A phenylalanine lies among the helices that form this site on a bacterial DUF86 domain-containing protein, with small residues beside it and charged side chains around the edges. The binder was a helical minibinder of 74 residues. All structures and outcomes here were computed, with binding predicted from a model's rating of the interface and never measured.

Target sequence: MNKNILLYLNDILESIALVEQYVSGVKEEDFSRDKEKQDSVIRRLMIIGEAATRVPKEIRALSPDTQWRAIIGFRNVVIHEYAGVSMGRVWEIVEQELPPLKSQLTTLLSAVSSMAEGKGKSASGT

Starting design: QSSSGSAAERRRRALFWFLVLLEAGNPDLRAFLRAHGYSVDEIEEIARSGRVPEELADRLAAIMEEFNRSDAAQ

A model of the two together, with the target as the first chain:
Amino acid sequence: MNKNILLYLNDILESIALVEQYVSGVKEEDFSRDKEKQDSVIRRLMIIGEAATRVPKEIRALSPDTQWRAIIGFRNVVIHEYAGVSMGRVWEIVEQELPPLKSQLTTLLSAVSSMAEGKGKSASGT
Amino acid sequence: QSSSGSAAERRRRALFWFLVLLEAGNPDLRAFLRAHGYSVDEIEEIARSGRVPEELADRLAAIMEEFNRSDAAQ
């Protein structure tokens, strides 16, 4: 199993945690006026999208509810220039899309970690 | 989470991401639209109006779902 897959999944989860920290206690109207916070969040979304490009398709298939192509596709826009995407859309990603992504990738990380151990969880406990 | 997994919720999120990528000028989505016979300029103009009719919204969500499914073909 490629150990780098676990690193990429962890990079995504760490970036989500940072975004959560950046926007803790922040309202949308405050975010829309704060260029530094906007830039920080966008940078983390770019890192999420880049790390997602490096997750193999067979691993992505283990989390089919995850919006892989959308997240990856957003990364391409941010890299070239993010002036075309409104900060309202960025805020909606943070508020509505990052929480389910965090849950989905936490589950995926656990599944991939179990595969790396070559055993998975025992069905017989004692 | 079970409520977020419904077909209706999946379509709503597909429409959201369609609009994000379209507004951002995502080149893969634009190429996909052209390859499937859609007028990118017309779709962009409608989306820019801020009022997407519900029937068109369902169609755009379906386009986004197809785009997502074509990942293995890309």
């Amino acid at each position: 199993m490629n150990k780098n897959i676990l690193l990429y999944l962890n990079d995504i989860l760490e970036s989500i945690a940072l975004v959560e920290q950046y926007v803790s206690g922040v309202k949308e109207e405050d975010f829309s006026r704060d260029k530094e916070k906007q830039d920080s969040v966008i940078r983390r979304l770019m890192i999420i999208g880049e790390a997602a490009t490096r997750v193999p398709k067979e691993i992505r298939a283990l989390s089919p509810d995850t919006q892989w192509r959308a997240i990856i596709g957003f990364r391409n826009v941010v890299i070239h220039e993010y002036a075309g995407v409104s900060m309202g859309r960025v805020w909606e990603i943070v508020e509505q899309e990052l929480p389910p992504l965090k849950s989905q990738l936490t589950t995926l990380l656990s599944a991939v970690s179990s595969m790396a151990e070559g055993k998975g969880k025992s069905a017989s406990g004692t | 989470q079970s409520s977020s997994g419904s077909a209706a919720e999946r379509r709503r999120r597909a429409l959201f991401w369609f609009l994000v990528l379209l507004e951002a000028g995502n080149p893969d989505l634009r190429a996909f639209l052209r390859a499937h016979g859609y007028s990118v300029d017309e779709i962009e103009e409608i989306a820019r109006s801020g009022r997407v009719p519900e029937e068109l919204a369902d169609r755009l969500a379906a386009i986004m779902e197809e785009f997502n499914r074509s990942d293995a073909a890309q």

At the start, the binder's first helix laid Trp17, Val20 and Leu21 against that phenylalanine, the target's Phe74. Its fourth helix and the following loop met the target around Arg69. Each variant was made from the best design so far and compared with it.

## Variant 1: p.Asp71Ser

The binder's loop residue Asp71 formed a salt bridge with the target's Arg60, a backbone hydrogen bond to Lys57 and a packing contact with Arg69. With serine there, the design ranked about the same, and the edit was not kept. Ser71 retained only the Arg69 packing, suggesting that the polar contacts contributed little.

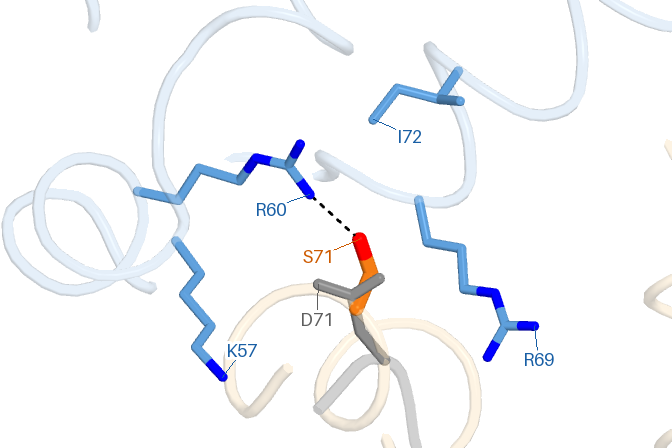
Close-up of p.Asp71Ser, with the old side chain gray, the new one orange, and target residues Lys57, Arg60, Arg69 and Ile72 blue. These views use one predicted model apiece and draw its polar contacts as dashes; the text goes by what most predictions agree on, which may be fewer bonds.

## Variant 2: p.Leu19Ala

Leu19, on the binder's first helix, rested against the target's Arg89. Trimming it to alanine left predicted affinity essentially unchanged, so leucine stayed. Ala19 only grazed Arg89, which implies that this packing was dispensable.

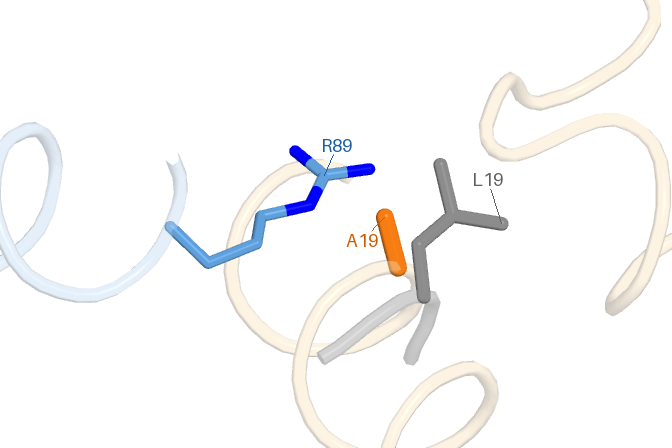
The p.Leu19Ala edit beside target Arg89.

## Variant 3: p.Phe67Glu

In the binder's fourth helix, Phe67 packed against the target's Arg69 and made a backbone hydrogen bond to it. The glutamate variant ranked lower and was dropped. Glu67 could not be placed with confidence. An acid might seem a natural partner for arginine, but this position probably needed a ring's broad surface.

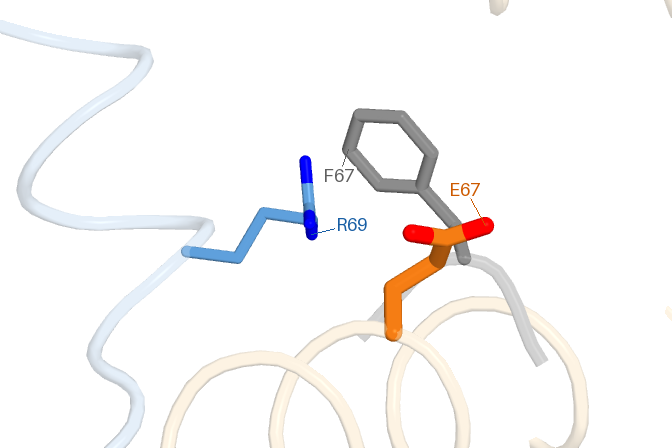
The p.Phe67Glu edit with target Arg69.

## Variant 4: p.Asp71Thr

Threonine replaced the binder's Asp71, which touched the target's Lys57, Arg60 and Arg69. The modelled interaction held level, and aspartate remained. Thr71 made no lasting contact with the target, so, as with serine, the salt bridge appeared expendable.

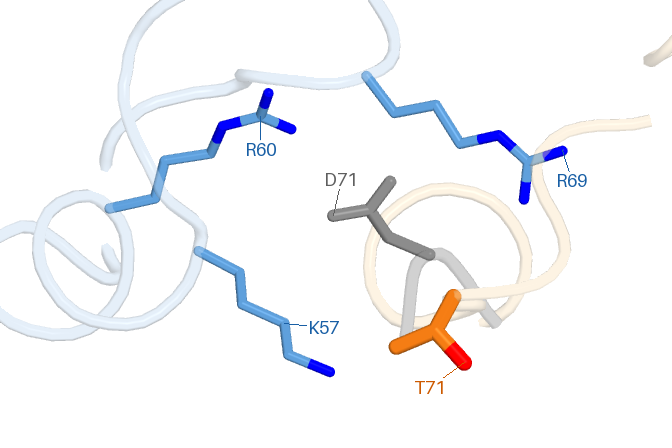
The p.Asp71Thr edit near target Lys57, Arg60 and Arg69.

## Variant 5: p.Phe67Trp

The binder's Phe67, lying against the target's Arg69, became tryptophan. Predicted affinity increased, making this the best design so far. Trp67 preserved the packing and backbone hydrogen bond and also reached the target's Ala70, which the binder's Met64 no longer touched. The larger ring probably covered the arginine and its neighbor more fully, consistent with the loss seen for glutamate.

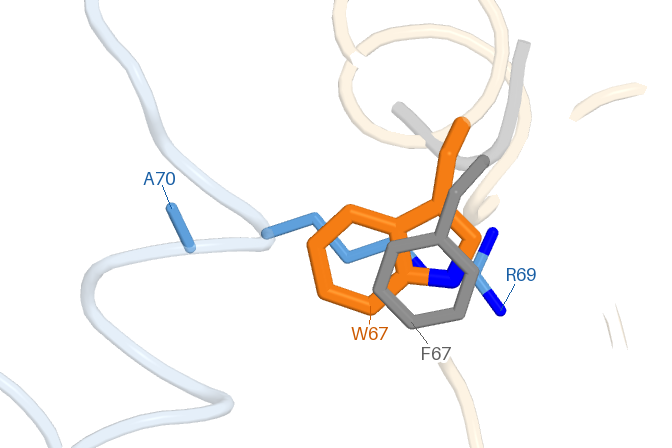
The p.Phe67Trp edit with target Arg69 and Ala70.

## Variant 6: p.Phe16Leu

In the Trp67 design, Phe16 on the binder's first helix contacted the target's Glu92, Ile93 and Glu97. Leucine made the modelled interaction stronger and was carried forward. Leu16 lay against Glu92, Gln96 and Glu97, while the binder's Val20 gained contact with Ile93. A smaller side chain may have let the helix settle more comfortably.

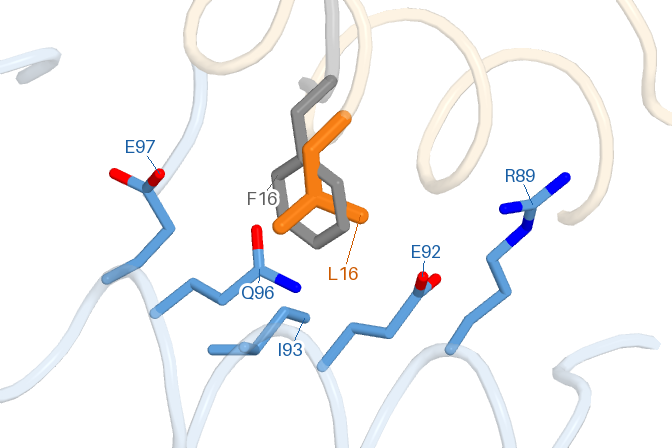
The p.Phe16Leu edit among target Arg89, Glu92, Ile93, Gln96 and Glu97.

## Variant 7: p.Asp28Gln

Asp28, in the binder's second helix, formed a salt bridge with the target's Arg69 in the best design so far. Glutamine sent the design far lower in the ranking and was discarded. Gln28 hardly reached Arg69, and contacts shifted elsewhere, including loss of the binder's Gly50 backbone hydrogen bond to the target's Arg89. Removing the charge was the likely cause, since a neutral amide cannot form a salt bridge.

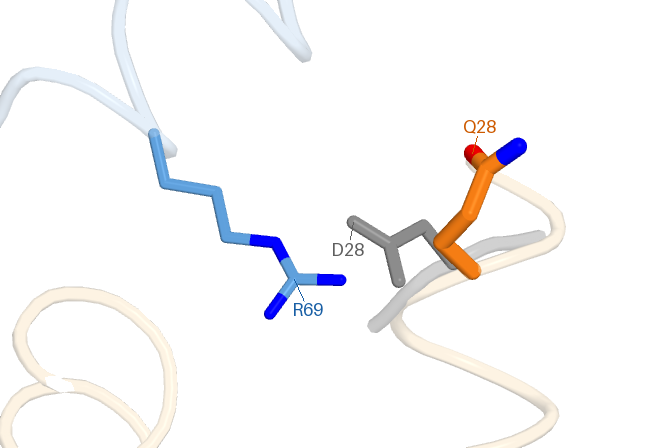
The p.Asp28Gln edit beside target Arg69.

## Variant 8: p.Ala72Asp

The binder's loop residue Ala72 brushed the target's Lys57, Arg60, Ala61 and Trp68. With aspartate, predicted affinity decreased sharply, so alanine stayed. Asp72 found no stable partner despite the nearby positive charges, and the binder's Asp71 lost its bridge to Arg60. That bridge had seemed expendable earlier, so the contacts leave the size of the drop unexplained.

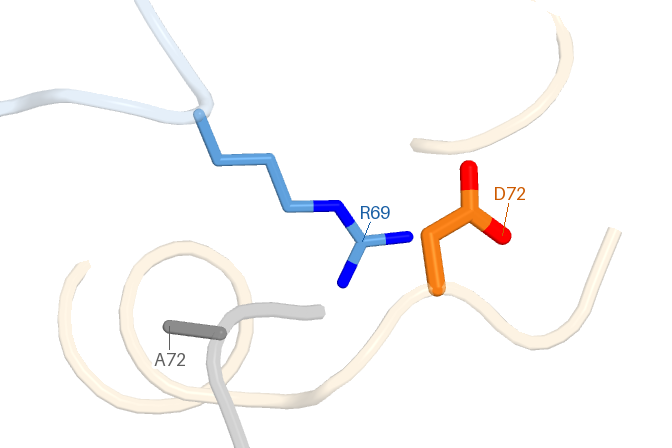
The p.Ala72Asp edit with target Arg69, the old binder overlaid on the new pose.

## Variant 9: p.Ser70Asp

In the same binder loop, Ser70 hydrogen-bonded to the target's Arg69. The modelled interaction became much weaker with aspartate, and the edit was set aside. Asp70 scarcely touched the arginine, so the hydrogen bond was lost without a salt bridge replacing it. Perhaps the small hydroxyl fitted where a carboxylate could not, or the added charge was repelled by the binder's own acids.

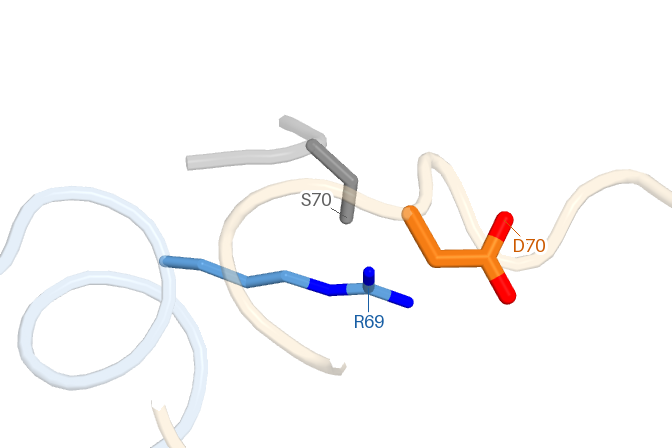
The p.Ser70Asp edit next to target Arg69.

## Variant 10: p.Ala14Leu

Ala14, on the binder's first helix, made only glancing contact with the target's Gln67. The leucine variant ranked higher and became the best design so far, joining Trp67 and Leu16. Leu14 packed against Gln67, probably filling space that alanine left open. Even a polar residue such as glutamine offers methylene groups for a hydrophobic neighbor to cover.

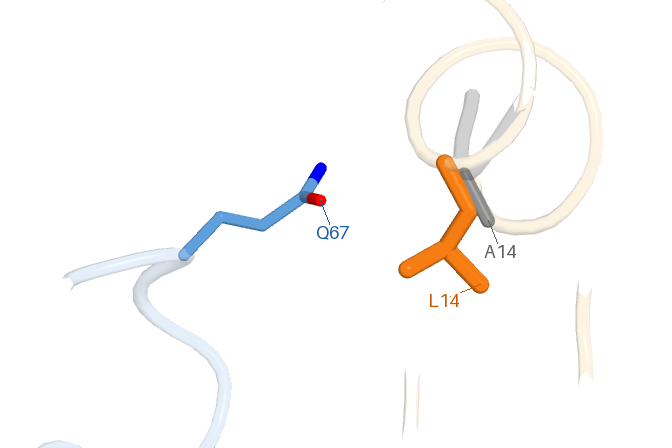
The p.Ala14Leu edit with target Gln67.

## Variant 11: p.Arg10Asn

The binder's Arg10 lay against the target's Asp65 and hydrogen-bonded to its backbone. Predicted affinity decreased with asparagine, so arginine was retained. Asn10 had no consistent target contact, and the binder's Leu14, a helical turn away, came off the target's Gln67. Asparagine was probably too short to hold this end of the helix against the target loop.

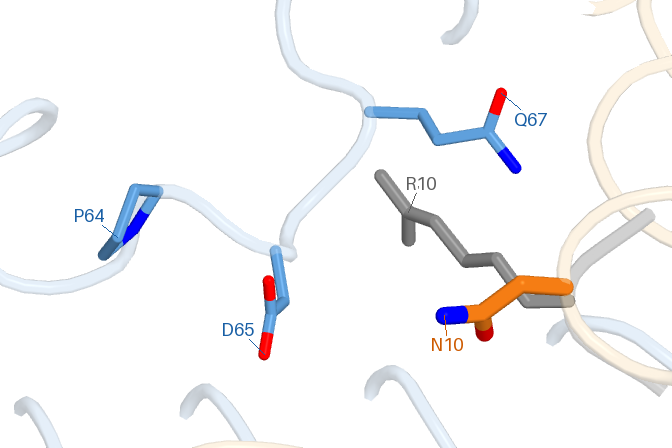
The p.Arg10Asn edit near target Pro64, Asp65 and Gln67.

## Variant 12: p.Leu19Val

The binder's Leu19, still touching the target's Arg89, was changed to valine. The ranking barely moved, and the edit was not adopted. Val19 kept the packing. Together with the alanine variant, this suggested that side-chain size mattered little here.

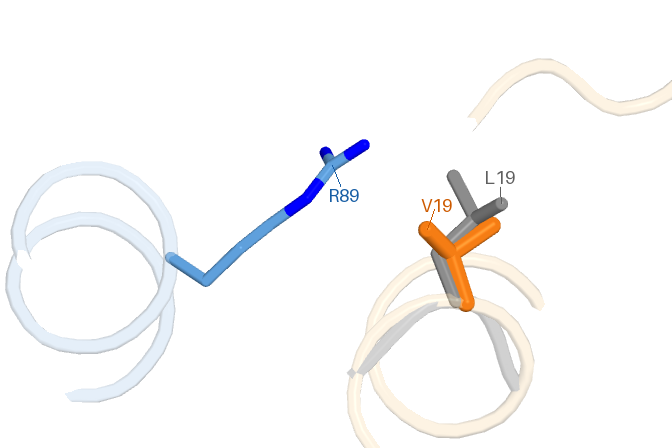
The p.Leu19Val edit beside target Arg89.

## Variant 13: p.Glu23Tyr

Glu23, on the binder's first helix, both packed against the target's Arg89 and formed a salt bridge with it. Tyrosine weakened the modelled interaction greatly and was rejected. Tyr23 lay against the target's Gly84 and Ser86 instead. That new packing apparently could not repay the lost charge pair.

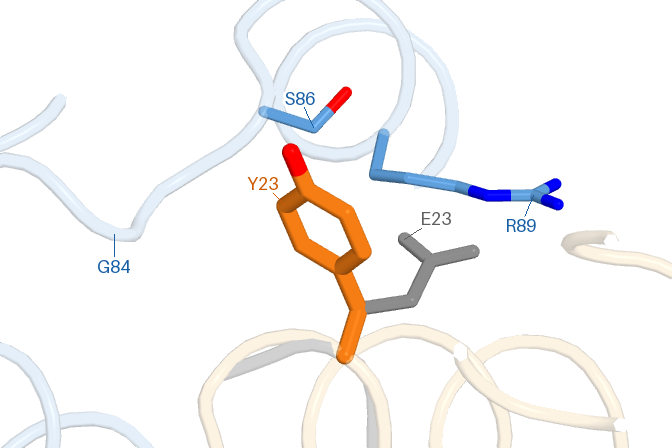
The p.Glu23Tyr edit with target Gly84, Ser86 and Arg89.

## Variant 14: p.Leu21Trp

The binder's Leu21 sat against the target's Ala70, Gly73 and Phe74. The tryptophan variant ranked far lower, so leucine stayed. Trp21 kept those contacts, reached Val77 and hydrogen-bonded to the Ala70 backbone. However, the binder's Val20 left Phe74, and its Asn26 lost both Val77 and a hydrogen bond to the Gly73 backbone. The bulky ring probably pushed its neighbors off the target, costing more than it added.

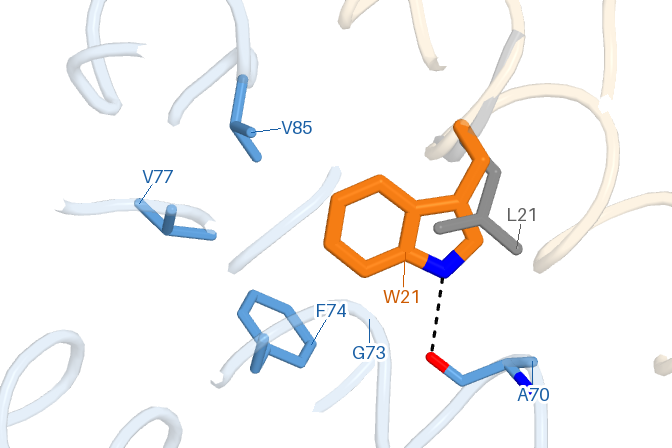
The p.Leu21Trp edit among target Ala70, Gly73, Phe74, Val77 and Val85.

## Variant 15: p.Asp28Gly

Glycine replaced the binder's Asp28, the salt-bridge partner of the target's Arg69. Predicted affinity decreased, and aspartate was kept. Gly28 made no sustained target contact. Since glutamine had also lowered the ranking, the missing charge is the simplest shared explanation, though glycine may also have loosened the helix.

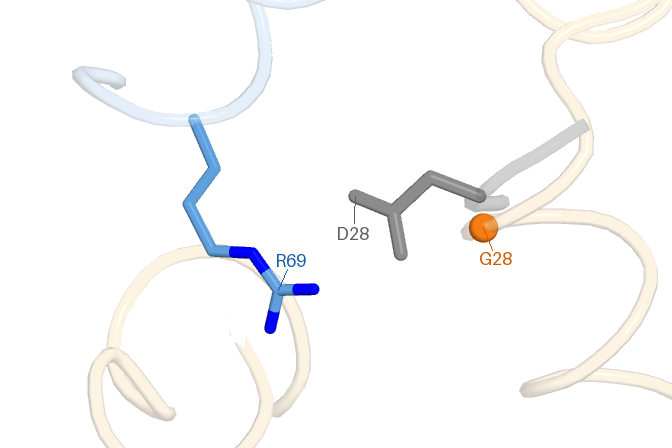
The p.Asp28Gly edit near target Arg69.

## Variant 16: p.Glu23Met

The binder's Glu23, paired with the target's Arg89, was swapped for methionine. The design ranked much lower, and the edit was left behind. Met23 only skimmed the target's Gly84 and Arg89. Neither a flexible hydrophobic chain nor tyrosine's ring could stand in for glutamate, pointing to the salt bridge as what mattered.

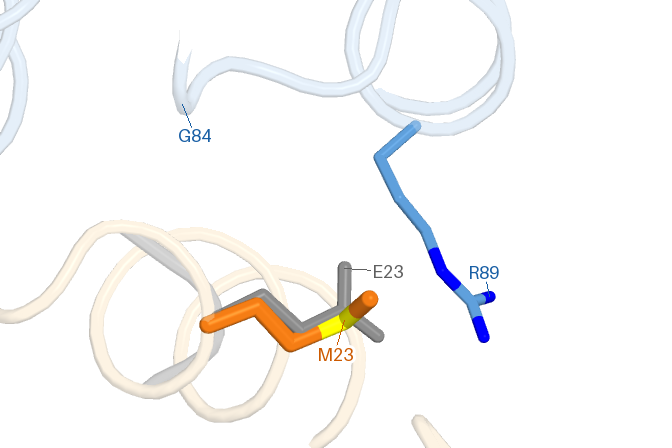
The p.Glu23Met edit with target Gly84 and Arg89.

## What the target wants from a binder

The best design overall was variant 10, carrying p.Phe67Trp, p.Phe16Leu and p.Ala14Leu. It ranked far higher than the start, and its interface was predicted with confidence.

Final design: QSSSGSAAERRRRLLLWFLVLLEAGNPDLRAFLRAHGYSVDEIEEIARSGRVPEELADRLAAIMEEWNRSDAAQ

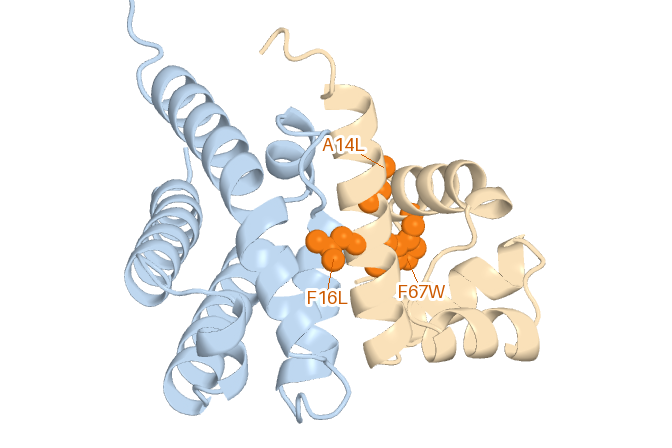
The whole final complex, with the target pale blue, the binder pale orange and side chains that differ from the start as orange spheres.

The predictions favor a closely fitted hydrophobic face on the binder's first helix. Trp17, Val20 and Leu21 covered the target's Phe74, although positions 17 and 20 were never varied. Leucine was preferred to tryptophan at binder position 21, to phenylalanine at 16 and to alanine at 14, so moderate bulk suited this face. Near its start, the binder's long Arg10 was favored for reaching the target's Asp65.

The predictions also favor specific partners for the target's arginines. Arg89 was best served by an acid at binder position 23. Arg69 was best served by an acid at binder position 28, a large aromatic ring at 67 and serine's small hydroxyl at 70. Binder positions 19 and 71 tolerated the substitutions tried.

The edits to avoid, by these predictions, are neutralizing the binder's Glu23 or Asp28, shortening Arg10, crowding position 21, and placing acids at 67, 70 or 72 merely because positive target residues lie nearby.